The target was a bacterial homolog of the tellurite resistance protein TehB, or possibly one domain of it: MKNELICYKKMPVWNKDSLPKMFQEKHNTKVGTWGKITVLQGKLKFYVLTEDGDVVSEHIFTAQDDTPFVEPQLWHRVEAASDDLECYLEFYCKKEDYFSKKYNMTPTHSEVKVRWKLFPLVKCWILAVDKDATRSF

The starting binder was a nanobody of 117 residues: QVQLVESGGGLVQSGDSLRLSCTASGRISDYFALGWYRQAPGKRRELVADIYDNGSTDYADSVKGRFTISRDNTKDTVYLQMNSLKPEDTAVYYCNADGSGPDYDYWGKGTQVTVSS

The predicted pose of the binder on its target:
Amino acid sequence: MKNELICYKKMPVWNKDSLPKMFQEKHNTKVGTWGKITVLQGKLKFYVLTEDGDVVSEHIFTAQDDTPFVEPQLWHRVEAASDDLECYLEFYCKKEDYFSKKYNMTPTHSEVKVRWKLFPLVKCWILAVDKDATRSF
Amino acid sequence: QVQLVESGGGLVQSGDSLRLSCTASGRISDYFALGWYRQAPGKRRELVADIYDNGSTDYADSVKGRFTISRDNTKDTVYLQMNSLKPEDTAVYYCNADGSGPDYDYWGKGTQVTVSS
């Protein structure tokens, strides 16, 4: 992926009990919004879904994983796969959209050049993600 | 799209309480998170409190034990009860409704809270 993404919102850490219901049901993001879920401890189960709700693939993420970005409009859901889950969600948009007036009320990260990993059964590409990408760039 | 209107701000003394209200023009149950953020002059906007669609809450460390977020879905209103106010709490307070995306992330115009010593 050649596009630069900027984090425009970072949610607080969630656990098994605070993980919002919307994310545990079939949902997606609008055009122009990528999600990134970071697992800090425990296990998170991630389901890639069709629009009709059929399971395309299942993935378990832990703190050892550099999780792929969730592409805009990808149908998915998540659930805690351990009682000690801690994770957080970030929302990203393209650089040009970030500097539009409607996104800059909640600035978060500096600009990040993103190497993308996507789920195998979606029409996206997978790039190796350097754990130190924000520090080395 | 939803419009959010904050009220309840004002000038108070250290130790006082205030209750902020945020009334939405649409159903607040459509959003995974409702929250209060604040911004002091020359500083970036920071999270104060979130309440999620499962009723769980999250608070900034600086306000834990003093502030309480709550919601009334029948009135489409979000509240922030602020107790034991300190001068450091002085800021414009903004209501937020997040539906997971930039076109679903709505903000009020803010209400000023000023705490004098």

The target site comprised strand residues Tyr8, Lys9 and Phe91, a helical stretch from Lys21 to Phe23, and loops including Met11 to Trp14, Asp17 to Pro20, Lys30 and Tyr103. Both chains are numbered sequentially, without antibody numbering conventions. All structures and binding outcomes here were computed, and none was checked by experiment. Each mutant was made from, and compared with, the best design so far, called the current lead.

The first mutation was D53Y, in CDR2. Binder Asp53 lay against target Pro20 and Lys21 and hydrogen-bonded to the backbone of Lys21 and Met22. The mutant was predicted to bind far worse, and no reliable complex emerged. A small carboxylate is well suited to accepting hydrogen bonds from backbone amides, an arrangement a bulky tyrosine probably could not reproduce.

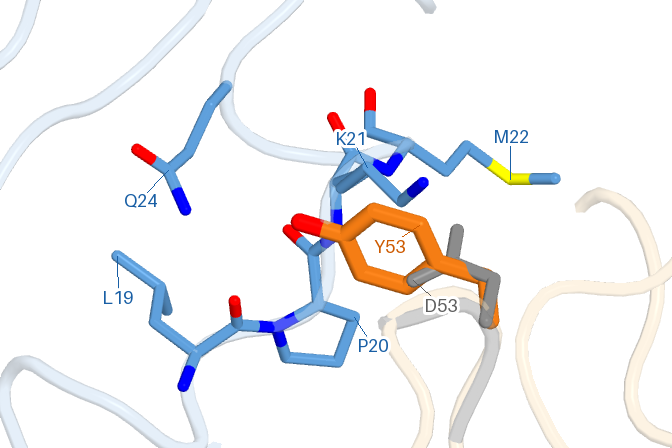
D53Y, laid onto the earlier design's pose near target Pro20, Lys21 and Met22, with the old side chain gray, the new one orange and target residues blue. Here and below, any dashes link polar atoms that lie close in one sampled model; some don't hold up in repeat predictions, and the text doesn't count them.

D58L replaced a CDR2 aspartate that rested on target Pro12. Predicted binding improved, and this mutant became the current lead. Leucine kept the Pro12 contact, while binder Asn54 lost touch with target Lys21 and binder Asp103 lost its salt bridge to target Lys102. A hydrocarbon side chain likely suited the nonpolar proline ring better than a charge did.

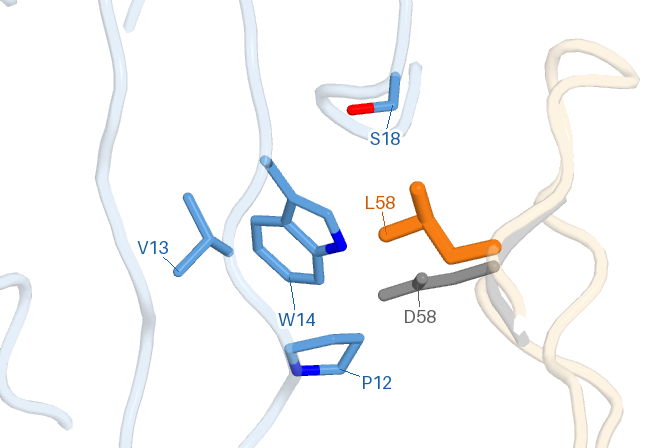
D58L beside target Pro12, Val13, Trp14 and Ser18.

In CDR3, P102A changed a proline nestled against target Tyr8, Thr33 and Tyr103. The prediction was for much worse binding, with no dependable placement of the nanobody. Proline both restrains a loop and fits well against aromatic rings, and alanine may have given up both advantages.

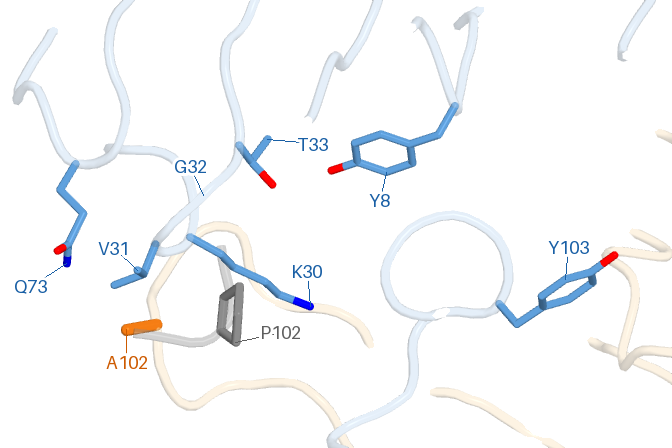
P102A among target Tyr8, Thr33 and Tyr103.

A33E altered a CDR1 alanine that only grazed target Met11. This mutant was predicted to bind far worse, and its position on the target was uncertain. Glutamate may have brought too much bulk, or a poorly solvated charge, next to the methionine.

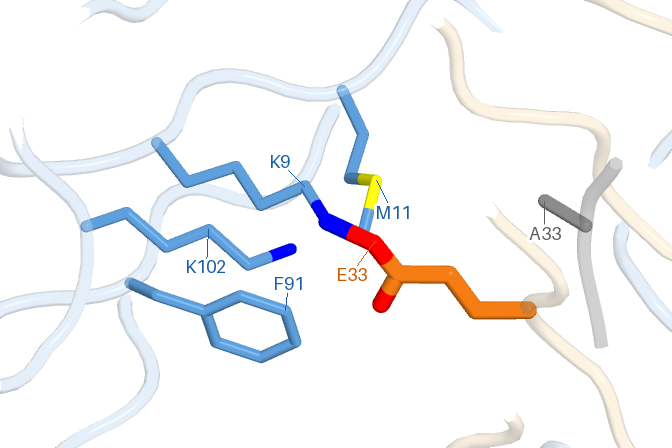
A33E near target Lys9, Met11, Phe91 and Lys102.

G99S added a side chain to a CDR3 glycine in marginal contact with target Met22. Predicted binding fell sharply, leaving no trustworthy complex. So faint a contact did not explain the loss, but glycine can adopt backbone angles unfavorable to other residues, and the loop may have relied on them.

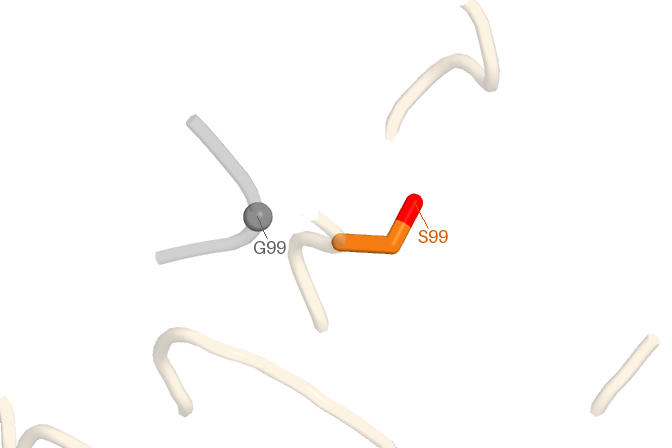
G99S, with no target residue close enough to be drawn.

G99L put a larger, nonpolar residue at the same glycine near target Met22. It too was predicted to bind much worse and could not be placed with confidence. Since both a small polar and a large hydrophobic replacement fared badly, the likely requirement was glycine's flexibility or its lack of a side chain.

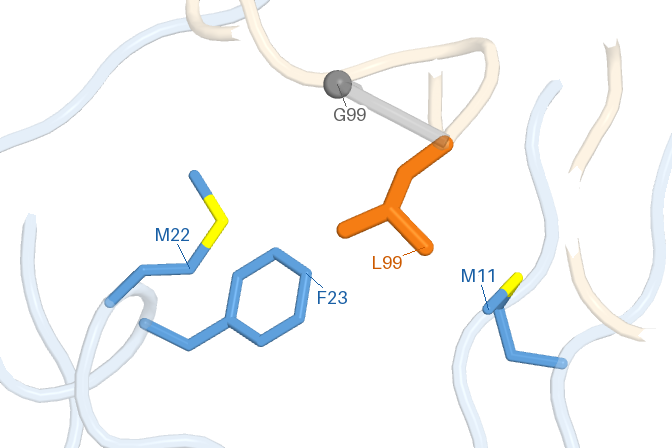
G99L near target Met11, Met22 and Phe23.

F32Y added a hydroxyl to binder Phe32 in CDR1, whose ring sat among target Met11, Trp14, Pro20, Met22, Phe23 and Phe91. Far worse binding was predicted, without a credible bound structure. This hydrophobic pocket probably offered the hydroxyl neither room nor a hydrogen-bonding partner.

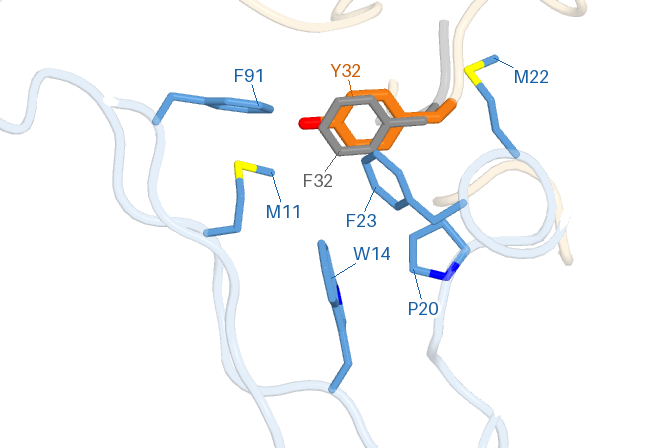
F32Y surrounded by target Met11, Trp14, Pro20, Met22, Phe23 and Phe91.

D98M exchanged a CDR3 aspartate that formed a salt bridge with target Lys9. The mutant was predicted to bind about as well as the current lead and was not kept. Methionine lay along target Lys9, Met11 and Phe91. Binder Tyr52 gained contact with target Ser18, while binder Ser100 lost contact with target Phe91. The added nonpolar contact seemingly offset the missing salt bridge.

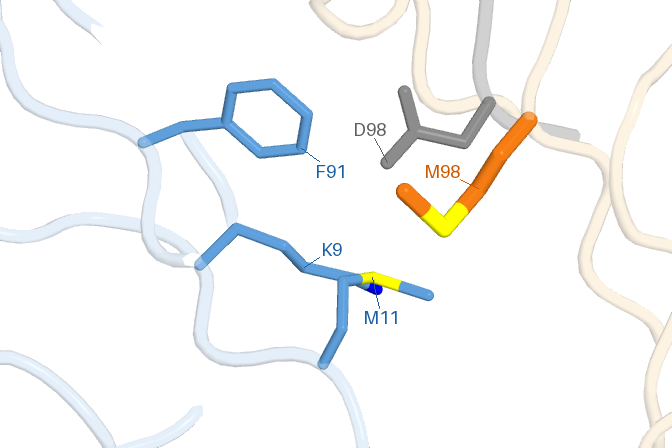
D98M beside target Lys9, Met11 and Phe91.

D50N neutralized a CDR2 aspartate that just brushed target Met11 and Pro12. The result was worse predicted binding. Asparagine made the same faint contacts, so these did not account for the difference. The charge may have mattered, or the aspartate may have supported the nanobody's own structure.

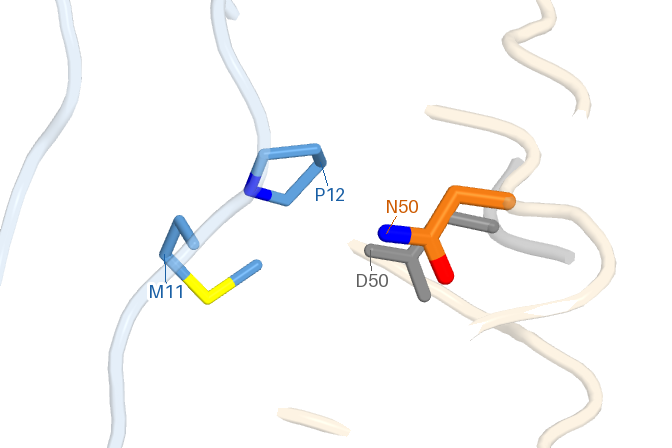
D50N near target Met11 and Pro12.

S100N changed a CDR3 serine that touched target Phe91. This mutant was predicted to bind better and took over as the current lead, now carrying D58L + S100N. Asparagine contacted target Met22 and Thr29 instead of Phe91 and hydrogen-bonded to the backbone of Asn28. Those new interactions may have outweighed what serine had provided.

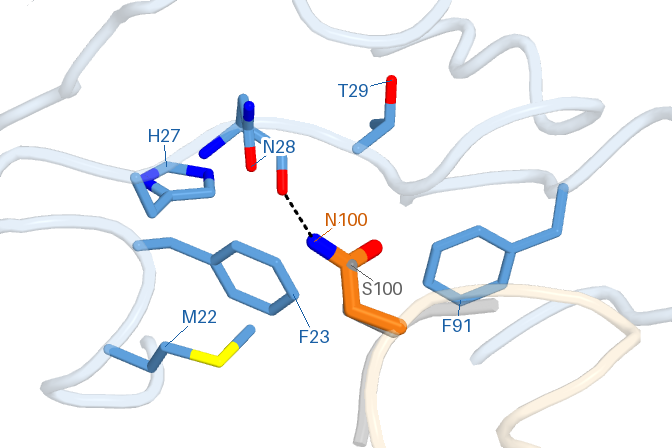
S100N near target Met22, Asn28, Thr29 and Phe91.

F32I substituted a branched aliphatic side chain for the binder ring in the pocket around target Trp14, Phe23 and Phe91. Binding was predicted to be much worse, and the docking became unreliable. Taken with the tyrosine mutant, this suggested that being hydrophobic was not enough: the pocket seemed to need phenylalanine's size and flat shape.

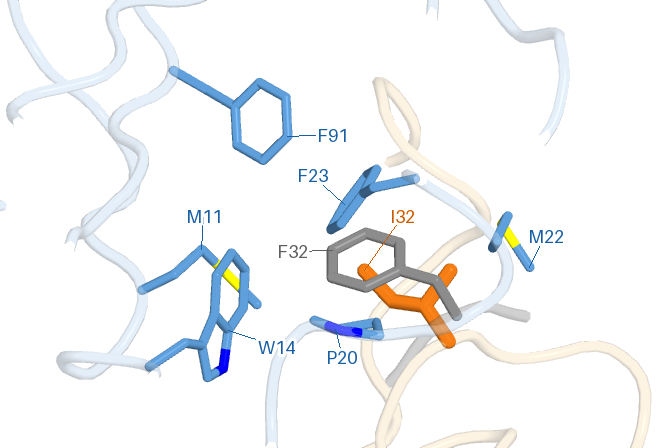
F32I within reach of target Met11, Trp14, Pro20, Met22, Phe23 and Phe91.

Y52F removed the hydroxyl from binder Tyr52 in CDR2, which hydrogen-bonded to target Trp14 and leaned on both Trp14 and Pro20. The mutant was predicted to bind far worse, with no convincing bound arrangement. Because the ring remained, the lost hydrogen bond was the likeliest cause. The same hydroxyl group thus appeared harmful at binder position 32 and necessary at 52.

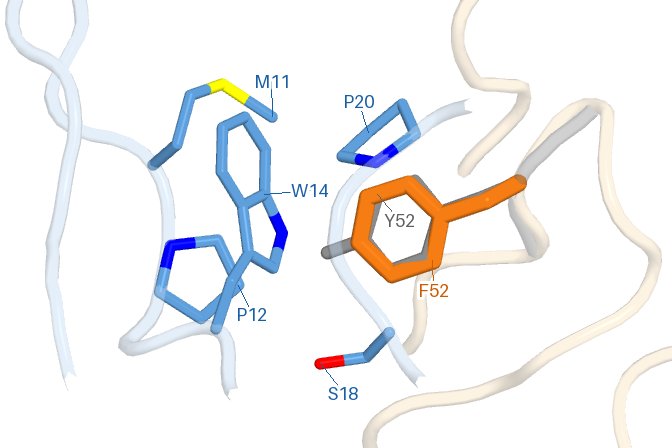
Y52F, laid onto the earlier design's pose beside target Trp14, Ser18 and Pro20.

L58V shortened the binder leucine resting on target Pro12. Better binding was predicted, so valine was carried forward in the current lead. The Pro12 contact persisted, and no new partner explained the gain. Valine kept the nonpolar character that aspartate had lacked, and its compact, beta-branched shape may have fitted the proline or the local backbone better than leucine.

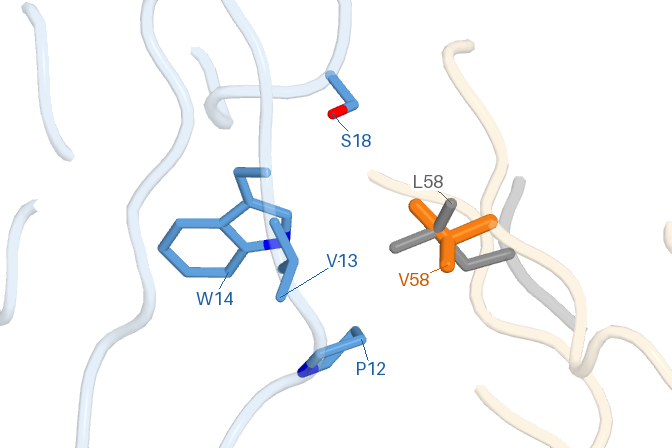
L58V beside target Pro12, Val13, Trp14 and Ser18.

N100A trimmed the binder asparagine that touched target Met22 and Thr29, hydrogen-bonded to the Asn28 backbone and shared a main-chain hydrogen bond with Lys30. The mutant was predicted to bind better, making D58V + S100A the current lead. Alanine gave up those interactions and sat against target Phe91, as serine had. A methyl group probably suited that ring better than a hydroxyl, enough to surpass asparagine's alternative contacts too.

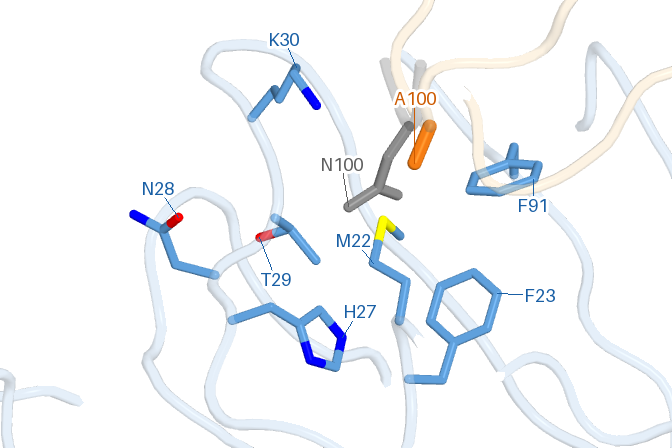
N100A near target Met22, Asn28, Thr29, Lys30 and Phe91.

D105Y replaced a CDR3 aspartate that lay against target Lys9 and formed a salt bridge with it. Predicted binding was far worse. Tyrosine touched target Tyr8, Lys9 and Tyr103, but the salt bridge was gone and other loop contacts changed. Binder Pro102 traded target Tyr8 and Thr33 for Val31, and binder Gly99 lost its backbone hydrogen bond to target Lys30, while binder Ala100 gained one. The lost charge pairing and the disturbed loop may both have contributed.

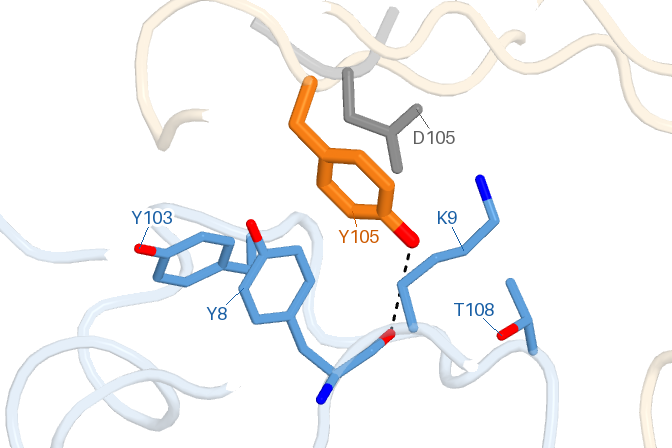
D105Y beside target Tyr8, Lys9, Tyr103 and Thr108.

A100F enlarged the binder alanine adjoining target Phe91. This mutant was predicted to bind worse. The new ring reached target Met22, Phe23 and His27 rather than Phe91, and its main chain bonded to Lys30, while binder Gly99 lost its own bond to that lysine. Accommodating the ring probably shifted the loop at a cost the extra contacts did not repay.

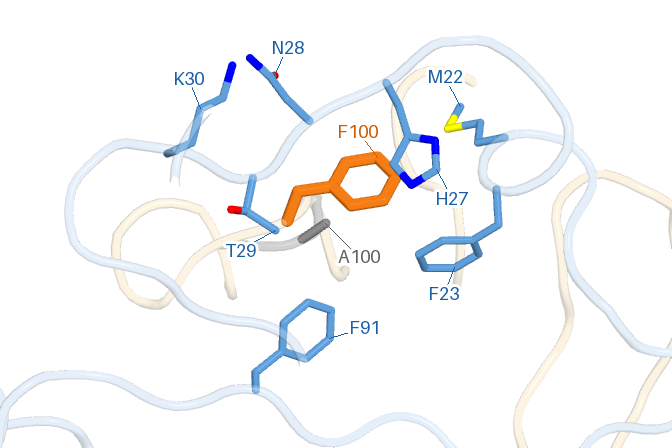
A100F near target Met22, Phe23, His27, Lys30 and Phe91.

A100Q placed a long polar side chain at the same binder position next to target Phe91. Here the prediction was also for worse binding. Glutamine kept Phe91, added target Phe23 and made a main-chain bond to Lys30, and binder Gly101 gained a backbone hydrogen bond to target Tyr8. The contacts alone did not explain the decline, though an amide may have been a poor match for the aromatic surroundings.

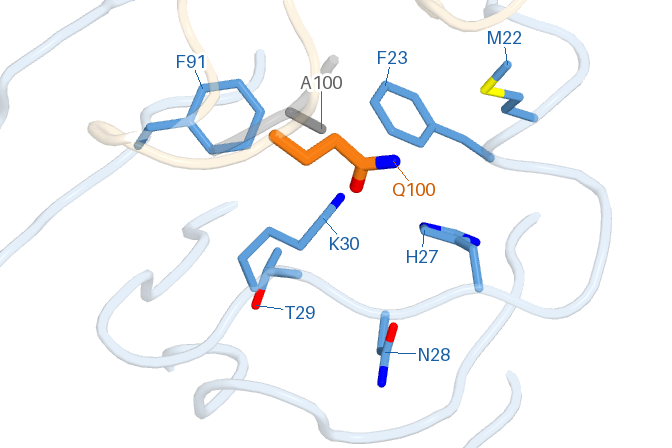
A100Q near target Phe23, Lys30 and Phe91.

The best design overall carried D58V + S100A. It had a confidently modelled interface and was predicted to bind far better than the starting nanobody: QVQLVESGGGLVQSGDSLRLSCTASGRISDYFALGWYRQAPGKRRELVADIYDNGSTVYADSVKGRFTISRDNTKDTVYLQMNSLKPEDTAVYYCNADGAGPDYDYWGKGTQVTVSS

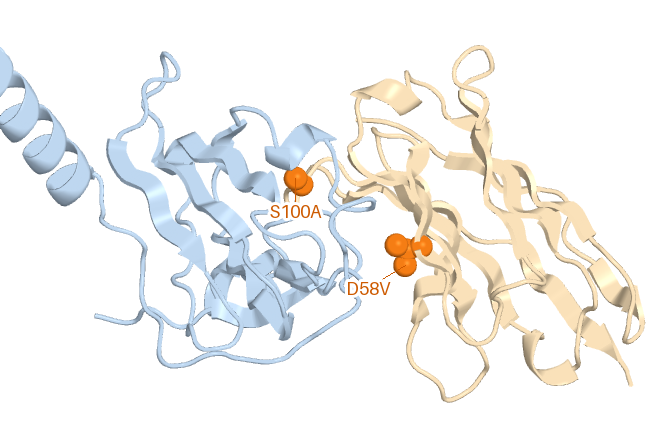
The whole final complex, with the target pale blue, the binder pale orange and the side chains that differ from the start as orange spheres.

The predictions favored a binder that fills the pocket of target Met11, Trp14, Pro20, Met22, Phe23 and Phe91 with phenylalanine at position 32. Beside it, they favored binder Tyr52 with its hydrogen bond to target Trp14, and binder Asp53 against the target backbone at Lys21 and Met22. In CDR3, they favored Gly99, Pro102 against target Tyr8 and Tyr103, and Asp105 paired with target Lys9. Binder position 98, also facing Lys9, accepted either aspartate or methionine.

Small nonpolar side chains were preferred at the two positions where predicted binding improved: valine at binder 58 against target Pro12, and alanine at binder 100 against target Phe91. The changes to avoid were tyrosine or isoleucine in the hydrophobic pocket, a side chain at binder 99, glutamate at 33, asparagine at 50, and phenylalanine or glutamine in place of Ala100. In these models, a well-matched side chain counted for more than additional contacts, and even residues that scarcely touched the target could be costly to change.